Substitutions in a nanobody against a YolD-like family protein

The target is a YolD-like family protein: MIGLPTLSKKHAAQRPTRDEFELEELGNQLFEAREEGAEIFLTVWGMDEQVRGRISNMDPRTRLVHVECDGDTLKVPYLDIMNVESPRD

The starting nanobody, numbered sequentially along its chain: EVQLVESGGGVVQPGGSLRLSCAASGFILGKFVTYWYRQAAGIERELIAAIYRSGRKNYVDSVKGRFTISRDNSENTMYLQMNSLRAEDTGLYYCARPVVLGFFGAELTEDNLSWGQGTLVTVSS

A model of the two together, with the target as the first chain:
């Protein structure tokens, strides 16, 4: 045994790394979806189900994306968003 | 590296036309919202036109009907067709796209955009 024991499953399930260009493309997709008022599906790291809704805010200070889901607001960290789908895509 | 290079500026009489180009490298232009800005002497840069990834276009009122923004994805180039030019259109013209904070709706400042070097348009009688 050459390493230390792993701590927990939480640490073993790490968020995938994306480069700067991938993150900028993601940012543009979210920005345009918000500008159009489009309904979107978000794939969020650590969640089994997609988040479906409309973006009401993208907070530059907190880096949270606010998604309106049937009268509730879900605040999703930008870096946890793995994919954005439009119903027309 | 991200680069934006404007060209097509020059001297033109009032009522004339010019077509500006913005050649992009280091990113795929059609995957991003991109902008034309201009800067007249003594004024801060102003946004004048936008083209979105979808192809949707927006213009400030002062250029609506006279300027047309467009994009050729096969050449990775954005254009600004400027018709019916006026003396007040004189200035440096820049293309730009947002970087991360600019996508979050932070104020569009020099730090929130990636800029070209500009091309000079002079409208003189």
């Amino acid at each position: 045994m050459i390493g230390l024991p792993t701590l927990s499953k939480k640490h073993a399930a790490q968020r995938p790394t994306r480069d700067e260009f991938e993150l900028e493309e993601l940012g543009n997709q979210l920005f345009e979806a918000r500008e159009e008022g489009a309904e979107i599906f978000l794939t969020v790291w650590g969640m089994d189900e997609q988040v479906r809704g409309r973006i009401s805010n993208m907070d530059p200070r907190t880096r949270l994306v606010h998604v309106e889901c049937d009268g509730d607001t879900l605040k999703v960290p930008y870096l946890d968003i793995m994919n954005v789908e439009s119903p027309r895509d | 590296e991200v680069q934006l290079v404007e060209s097509g500026g020059g001297v033109v009489q009032p009522g004339g036309s010019l077509r500006l180009s913005c050649a992009a490298s280091g990113f795929i232009l059609g995957k991003f919202v991109t902008y034309w800005y201009r800067q007249a002497a003594g004024i801060e840069r102003e946004l004048i036109a936008a083209i979105y990834r979808s192809g949707r276009k927006n213009y400030v009122d002062s250029v609506k009907g006279r300027f047309t923004i467009s994009r050729d994805n096969s050449e990775n180039t954005m254009y600004l067709q400027m018709n019916s030019l006026r003396a007040e259109d004189t200035g440096l013209y820049y293309c730009a796209r947002p970087v991360v904070l600019g996508f979050f709706g932070a104020e569009l400042t020099e730090d929130n955009l990636s800029w070209g070097q500009g091309t000079l348009v002079t409208v003189s009688s």

All structures and binding effects described here are inferred by computation, and none has been measured.

Step 1 is Arg53Ile + Pro98Leu, which outperforms the starting design in silico. In CDR2, Ile53 keeps the arginine's contacts with target Gln29 and Glu32 and adds Asn28. In CDR3, where proline made no steady contact, Leu98 meets target Asn28 and Phe31 and forms a backbone hydrogen bond to Asn28. Better coverage of this helix may outweigh the lost salt bridge from binder Lys31 to target Glu25, though neither substitution is tested alone. The variant becomes the reference, the design on which further substitutions are made.

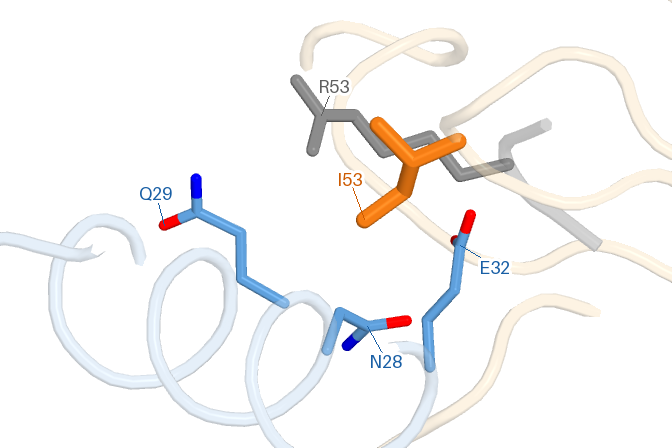
Arg53Ile, with the old side chain in gray, the new one in orange, and target Asn28, Gln29 and Glu32 in blue. Each close-up shows one of several predicted models, with close polar atoms joined by dashes; the text follows the consensus of the predictions, so the two can differ.

Step 2, Gly30Ser + Ile53Arg + Gly105Pro, is far inferior by the score and is dropped. The variant cannot be placed reliably on the target. In the reference, binder Gly30 has no steady contact, Ile53 lies against the helix, and Gly105 makes a backbone hydrogen bond to target Arg34. The three effects cannot be separated.

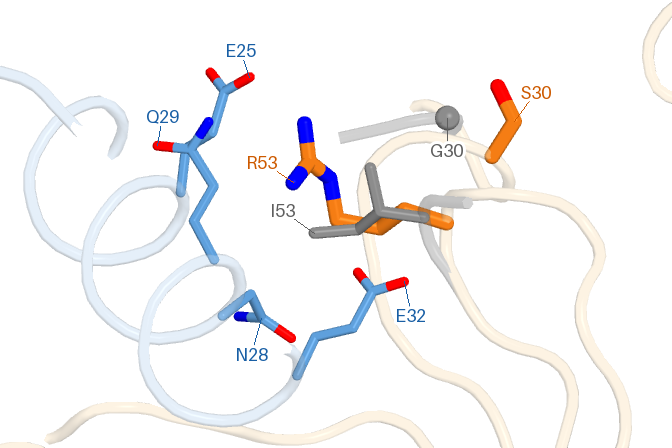
Ile53Arg and Gly30Ser beside target Glu25, Asn28, Gln29 and Glu32.

Step 3, Tyr52Arg, is predicted to be strongly deleterious, and the reference stands. The tyrosine rests against target Glu32, whereas the arginine variant has no dependable binding mode. A positive charge might seem suited to a glutamate neighbour, but it apparently cannot replace the ring's flat packing surface.

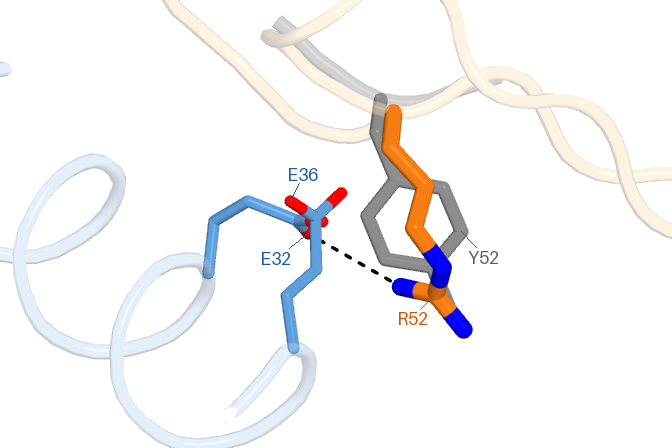
Tyr52Arg with target Glu32 and Glu36.

Step 4, Arg56Lys + Leu98Phe, underperforms badly in silico and is discarded. Its placement is uncertain. Lysine may reproduce the salt bridge from binder Arg56 to target Glu36 poorly, or phenylalanine may be too bulky for the leucine's place beside target Asn28 and Phe31.

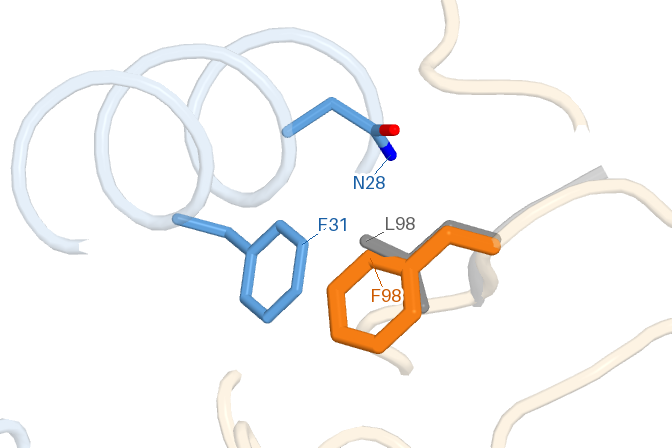
Leu98Phe beside target Asn28 and Phe31.

In step 5, Ile53Tyr, the modelled interaction gets weaker. Tyr53 retains target Gln29 and the backbone hydrogen bond to Glu32, but no longer fits against Asn28 or Glu32. Binder Leu98 also loses its hold on target Asn28. Despite new contacts elsewhere, the ring seems to disturb the fit around that asparagine, and isoleucine stays.

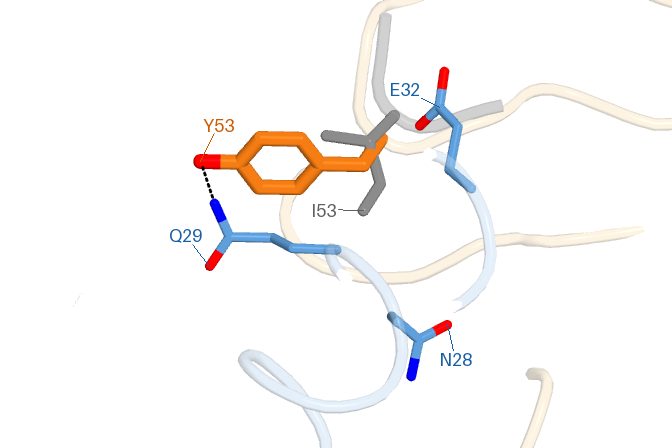
Ile53Tyr with target Asn28, Gln29 and Glu32.

Step 6, Ile53His, is far inferior to the reference by the score and is not kept. No trustworthy complex emerges. A flat, polar imidazole is plausibly a poor substitute for the branched hydrocarbon that covers target Asn28, Gln29 and Glu32.

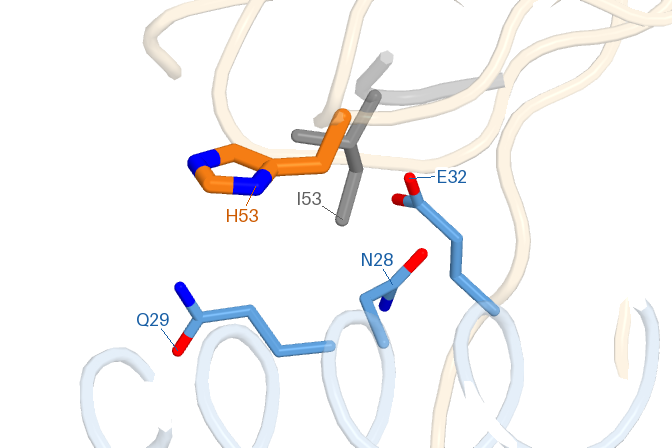
Ile53His with target Asn28, Gln29 and Glu32.

Step 7, Ile53Arg + Val99Thr + Gly105Pro, is predicted to be strongly deleterious and is set aside. The binding geometry is again unresolved. Binder Val99 only grazes target Glu24 in the reference, and the other two substitutions also appeared in step 2, so suspicion falls on that pair without singling out either.

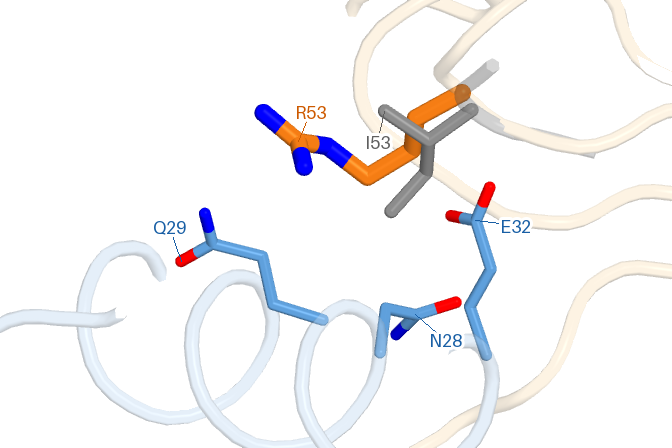
Ile53Arg beside target Asn28, Gln29 and Glu32.

With step 8, Phe32Glu + Leu98Val, the modelled interaction gets much weaker, and the reference is unchanged. There is no reliable structure to interpret. Binder Phe32, in CDR1, lies across target Glu24, Glu25 and Asn28, where another carboxylate would probably be repelled. The shorter valine may also fail to reach target Asn28 and Phe31.

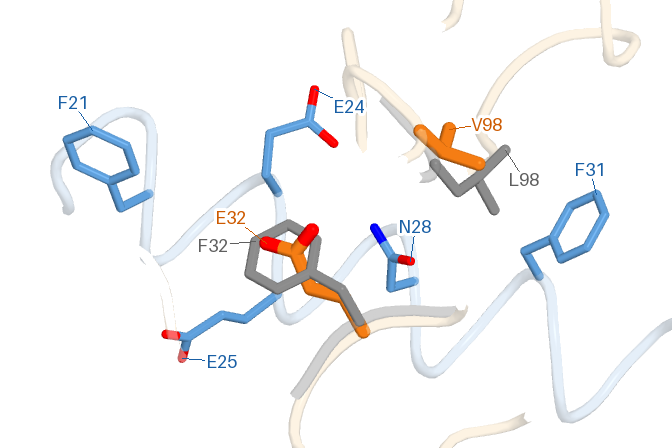
Phe32Glu and Leu98Val laid onto the reference pose, with target Phe21, Glu24, Glu25, Asn28 and Phe31.

Step 9, Ile53Leu + Phe104Glu, underperforms in silico and is dropped. Leu53 preserves most of the isoleucine's contacts. In CDR3, Phe104 sat among target Met58, Asp59, Pro60, Arg63, Val65 and Tyr78, but Glu104 merely brushes target Leu79, and the binder shifts. The cost of burying a charge in that largely hydrophobic patch is the likelier cause, although it is not isolated.

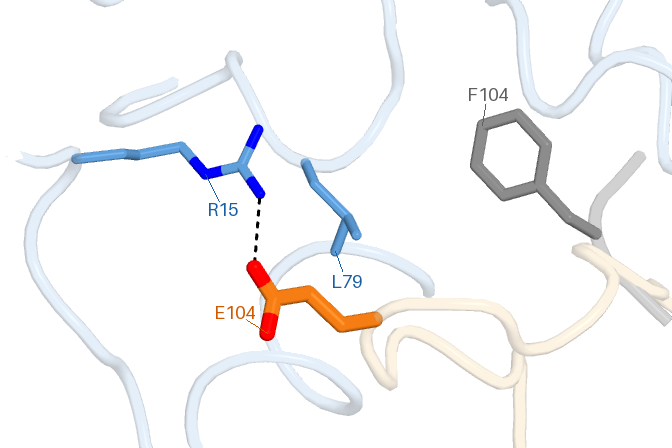
Phe104Glu with target Arg15 and Leu79, the old binder laid onto the new pose.

Step 10, Val33Ile, is predicted to be beneficial and joins the reference. This CDR1 position keeps its backbone hydrogen bond to target Asn28 and now also touches Phe31 and Glu32. One extra carbon appears to fill spare room against the helix while preserving the branched shape of valine.

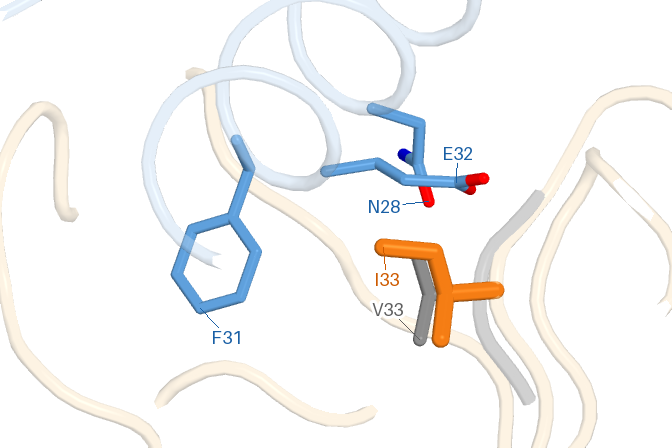
Val33Ile beside target Asn28, Phe31 and Glu32.

Step 11, Phe32Leu + Thr109Gly, is predicted to be about neutral and is not carried forward. Leu32 covers target Glu24, Glu25 and Asn28 as phenylalanine did, suggesting that an aromatic ring is dispensable here. Binder position 109 has no lasting target contact with either residue.

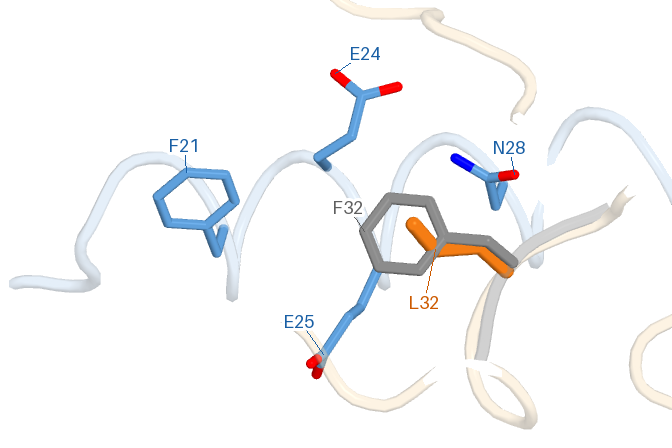
Phe32Leu with target Phe21, Glu24, Glu25 and Asn28.

Step 12, Gly105Pro alone, is inferior by the score, so the reference holds. Proline trades the backbone hydrogen bond to target Arg34 for contact with Phe31. Earlier in CDR3, Val100 and Leu101 lose their backbone hydrogen bonds to target Glu24, which gains a salt bridge to binder Arg97. Proline restricts the backbone and may pull the loop out of position in this design.

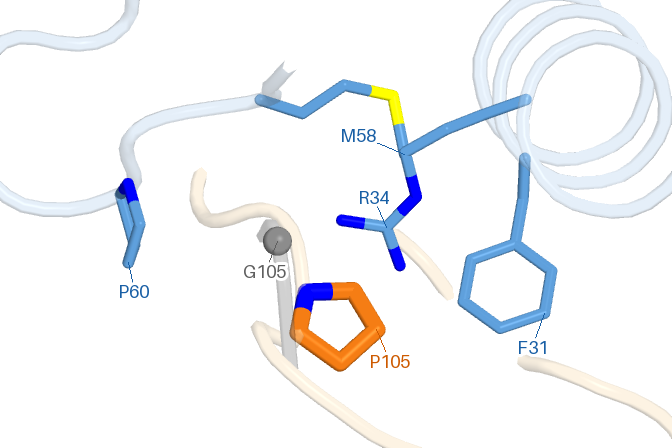
Gly105Pro with target Phe31, Arg34, Met58 and Pro60.

Step 13, Gly26Ala + Gly105Lys, performs about level with the reference in silico and is not adopted. Ala26 sits more fully against target Phe21, while Lys105 gives up the bond to target Arg34 and only skims Phe31. The effects may cancel, or both may be small.

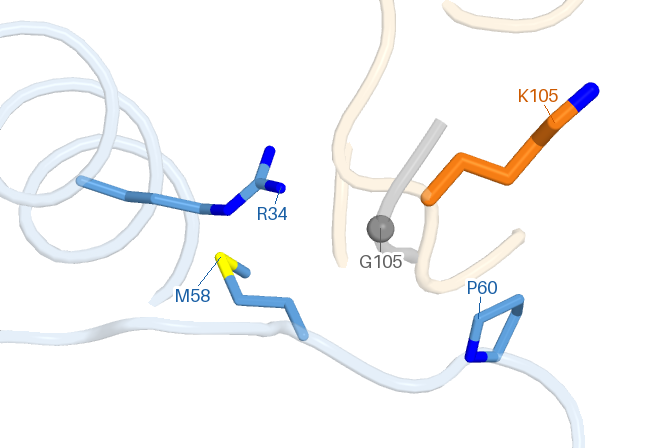
Gly105Lys with target Arg34, Met58 and Pro60.

In step 14, Phe27Trp + Phe32Leu + Gly105Pro, the modelled interaction gets stronger, and all three enter the reference. In CDR1, Phe27 hardly reached target Phe21, whereas the larger Trp27 lies against both Phe21 and Glu24. Binder Leu32 keeps the contacts of its predecessor, Pro105 meets target Phe31, and binder Gly102 gains a backbone hydrogen bond to target Arg63. This time the CDR3 backbone bonds to target Glu24 survive. Steps 11 and 12 make tryptophan a plausible contributor, but the gain can only be assigned to the combination.

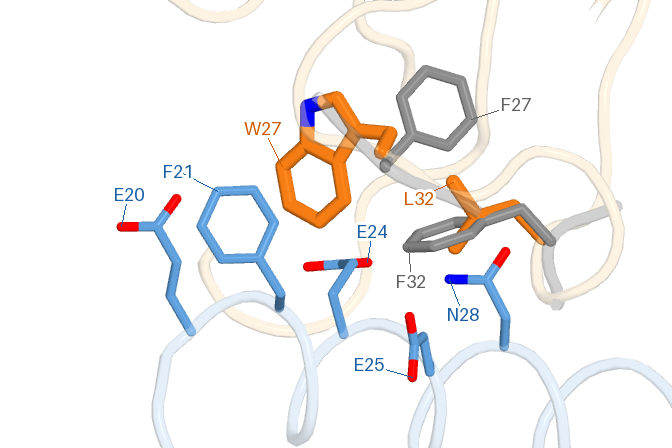
Phe32Leu and Phe27Trp beside target Glu20, Phe21, Glu24, Glu25 and Asn28.

Step 15, Ile33Tyr, is predicted to be strongly deleterious and is rejected. Tyr33 keeps the bond to target Asn28 and the contact with Phe31, but loses Glu32. Binder Leu32 also parts from target Glu24, and binder Gly102 loses its bond to target Arg63. A site that suits isoleucine seems too tight for a phenol ring, with effects that spread across the interface.

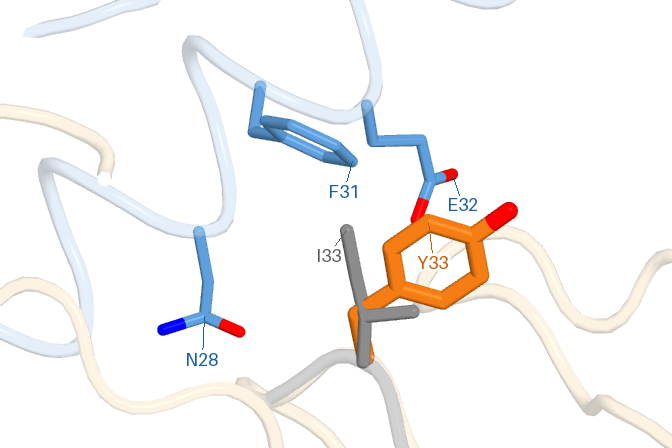
Ile33Tyr beside target Asn28, Phe31 and Glu32.

Step 16, Trp27Phe + Ile53Tyr + Phe104Trp, underperforms by a wide margin in silico and is discarded. Phe27 no longer reaches target Glu24. Tyr53 gains a hydrogen bond to target Glu25 but loses packing against Asn28 and Glu32, as in step 5. Trp104 retains only target Met58, Pro60 and Tyr78, suggesting that the larger ring seats less well. Any of these could contribute.

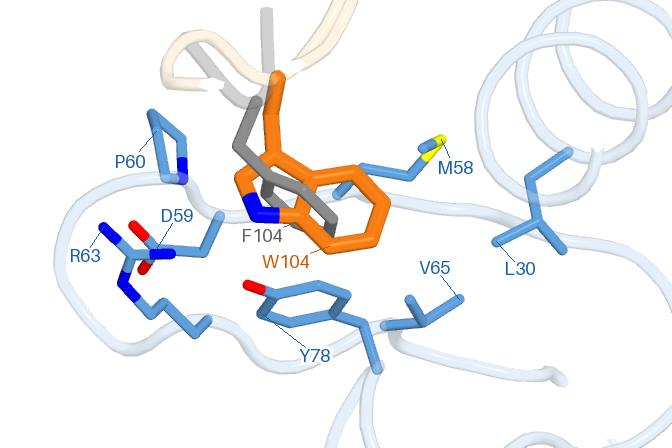
Phe104Trp among target Leu30, Met58, Asp59, Pro60, Arg63, Val65 and Tyr78.

Step 17, Trp27Phe + Leu32Phe + Ile53Arg, is far inferior by the score and is not kept. Phe27 makes only glancing contact with target Phe21, binder Phe32 keeps the same partners as leucine, and Arg53 stops packing against target Glu32. Binder Lys31 and Arg97 form salt bridges to target Glu25 and Glu24, but the CDR3 backbone bonds to Glu24 disappear. The added charge pairs apparently do not compensate for the poorer fit.

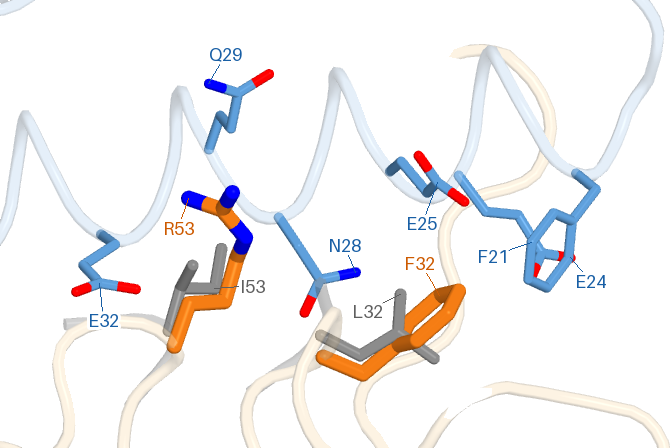
Ile53Arg and Leu32Phe with target Phe21, Glu24, Glu25, Asn28, Gln29 and Glu32.

With step 18, Trp27Ser + Pro105Val, the modelled interaction gets much weaker, and the reference stands. Val105 still meets target Phe31, but the small Ser27 scarcely reaches target Phe21 and Glu25. Binder Val100 and Leu101 again lose their bonds to target Glu24. Removing the indole is the more visible loss, though a contribution from valine cannot be excluded.

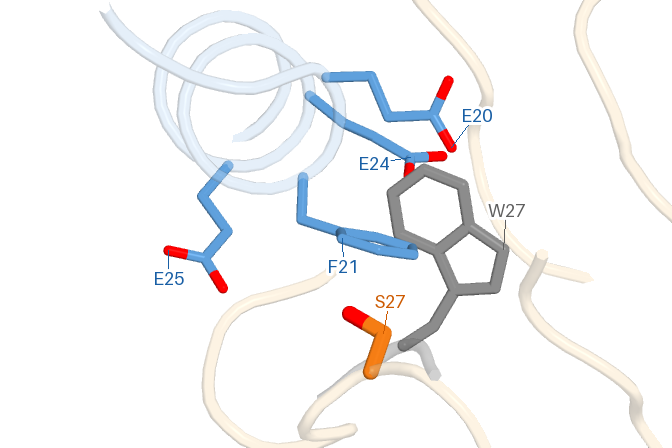
Trp27Ser with target Glu20, Phe21, Glu24 and Glu25.

The best design overall is the one from step 14, which is far superior to the start by the score and has a confidently predicted interface. It carries Phe27Trp + Phe32Leu + Val33Ile + Arg53Ile + Pro98Leu + Gly105Pro.

Its sequence: EVQLVESGGGVVQPGGSLRLSCAASGWILGKLITYWYRQAAGIERELIAAIYISGRKNYVDSVKGRFTISRDNSENTMYLQMNSLRAEDTGLYYCARLVVLGFFPAELTEDNLSWGQGTLVTVSS

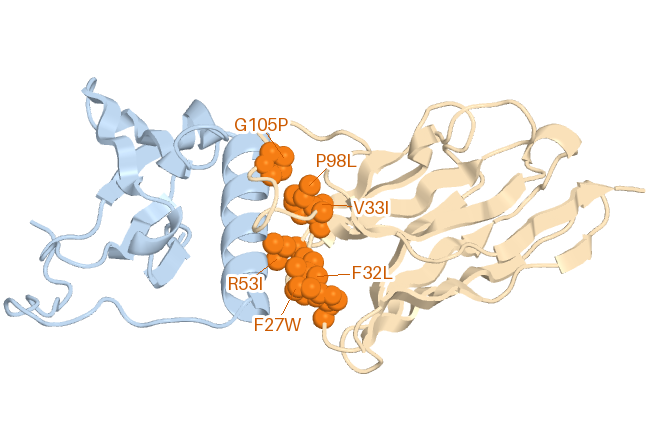
The whole final complex, with the target in pale blue, the binder in pale orange, and side chains that differ from the start as orange spheres.

The predictions favor a binder that covers this target's acidic helical face with well-fitted nonpolar side chains and backbone hydrogen bonds. Around target Asn28, Phe31 and Glu32, they favor medium aliphatic residues: isoleucine at binder positions 33 and 53 and, with less direct support, leucine at 98. Binder position 32 accepts leucine or phenylalanine. Tryptophan at 27 covers target Phe21 and Glu24, and every variant that removes it fares much worse, always alongside other changes. Binder Phe104 suits the patch around target Met58, Pro60, Val65 and Tyr78. In CDR2, the favored design retains the ring of Tyr52 and the salt bridge from Arg56 to target Glu36.

The predictions disfavor tyrosine at binder position 33, tyrosine or histidine at 53, and arginine at 52. Combined substitutions also argue against glutamate at 32 or 104 and tryptophan at 104. Proline at 105 depends on its surroundings and is predicted to be deleterious when introduced alone. Extra salt bridges to target Glu24 or Glu25 are no sign of progress, since they repeatedly appear in inferior variants. The predictions instead favor keeping the backbone of binder Val100 and Leu101 hydrogen-bonded to target Glu24.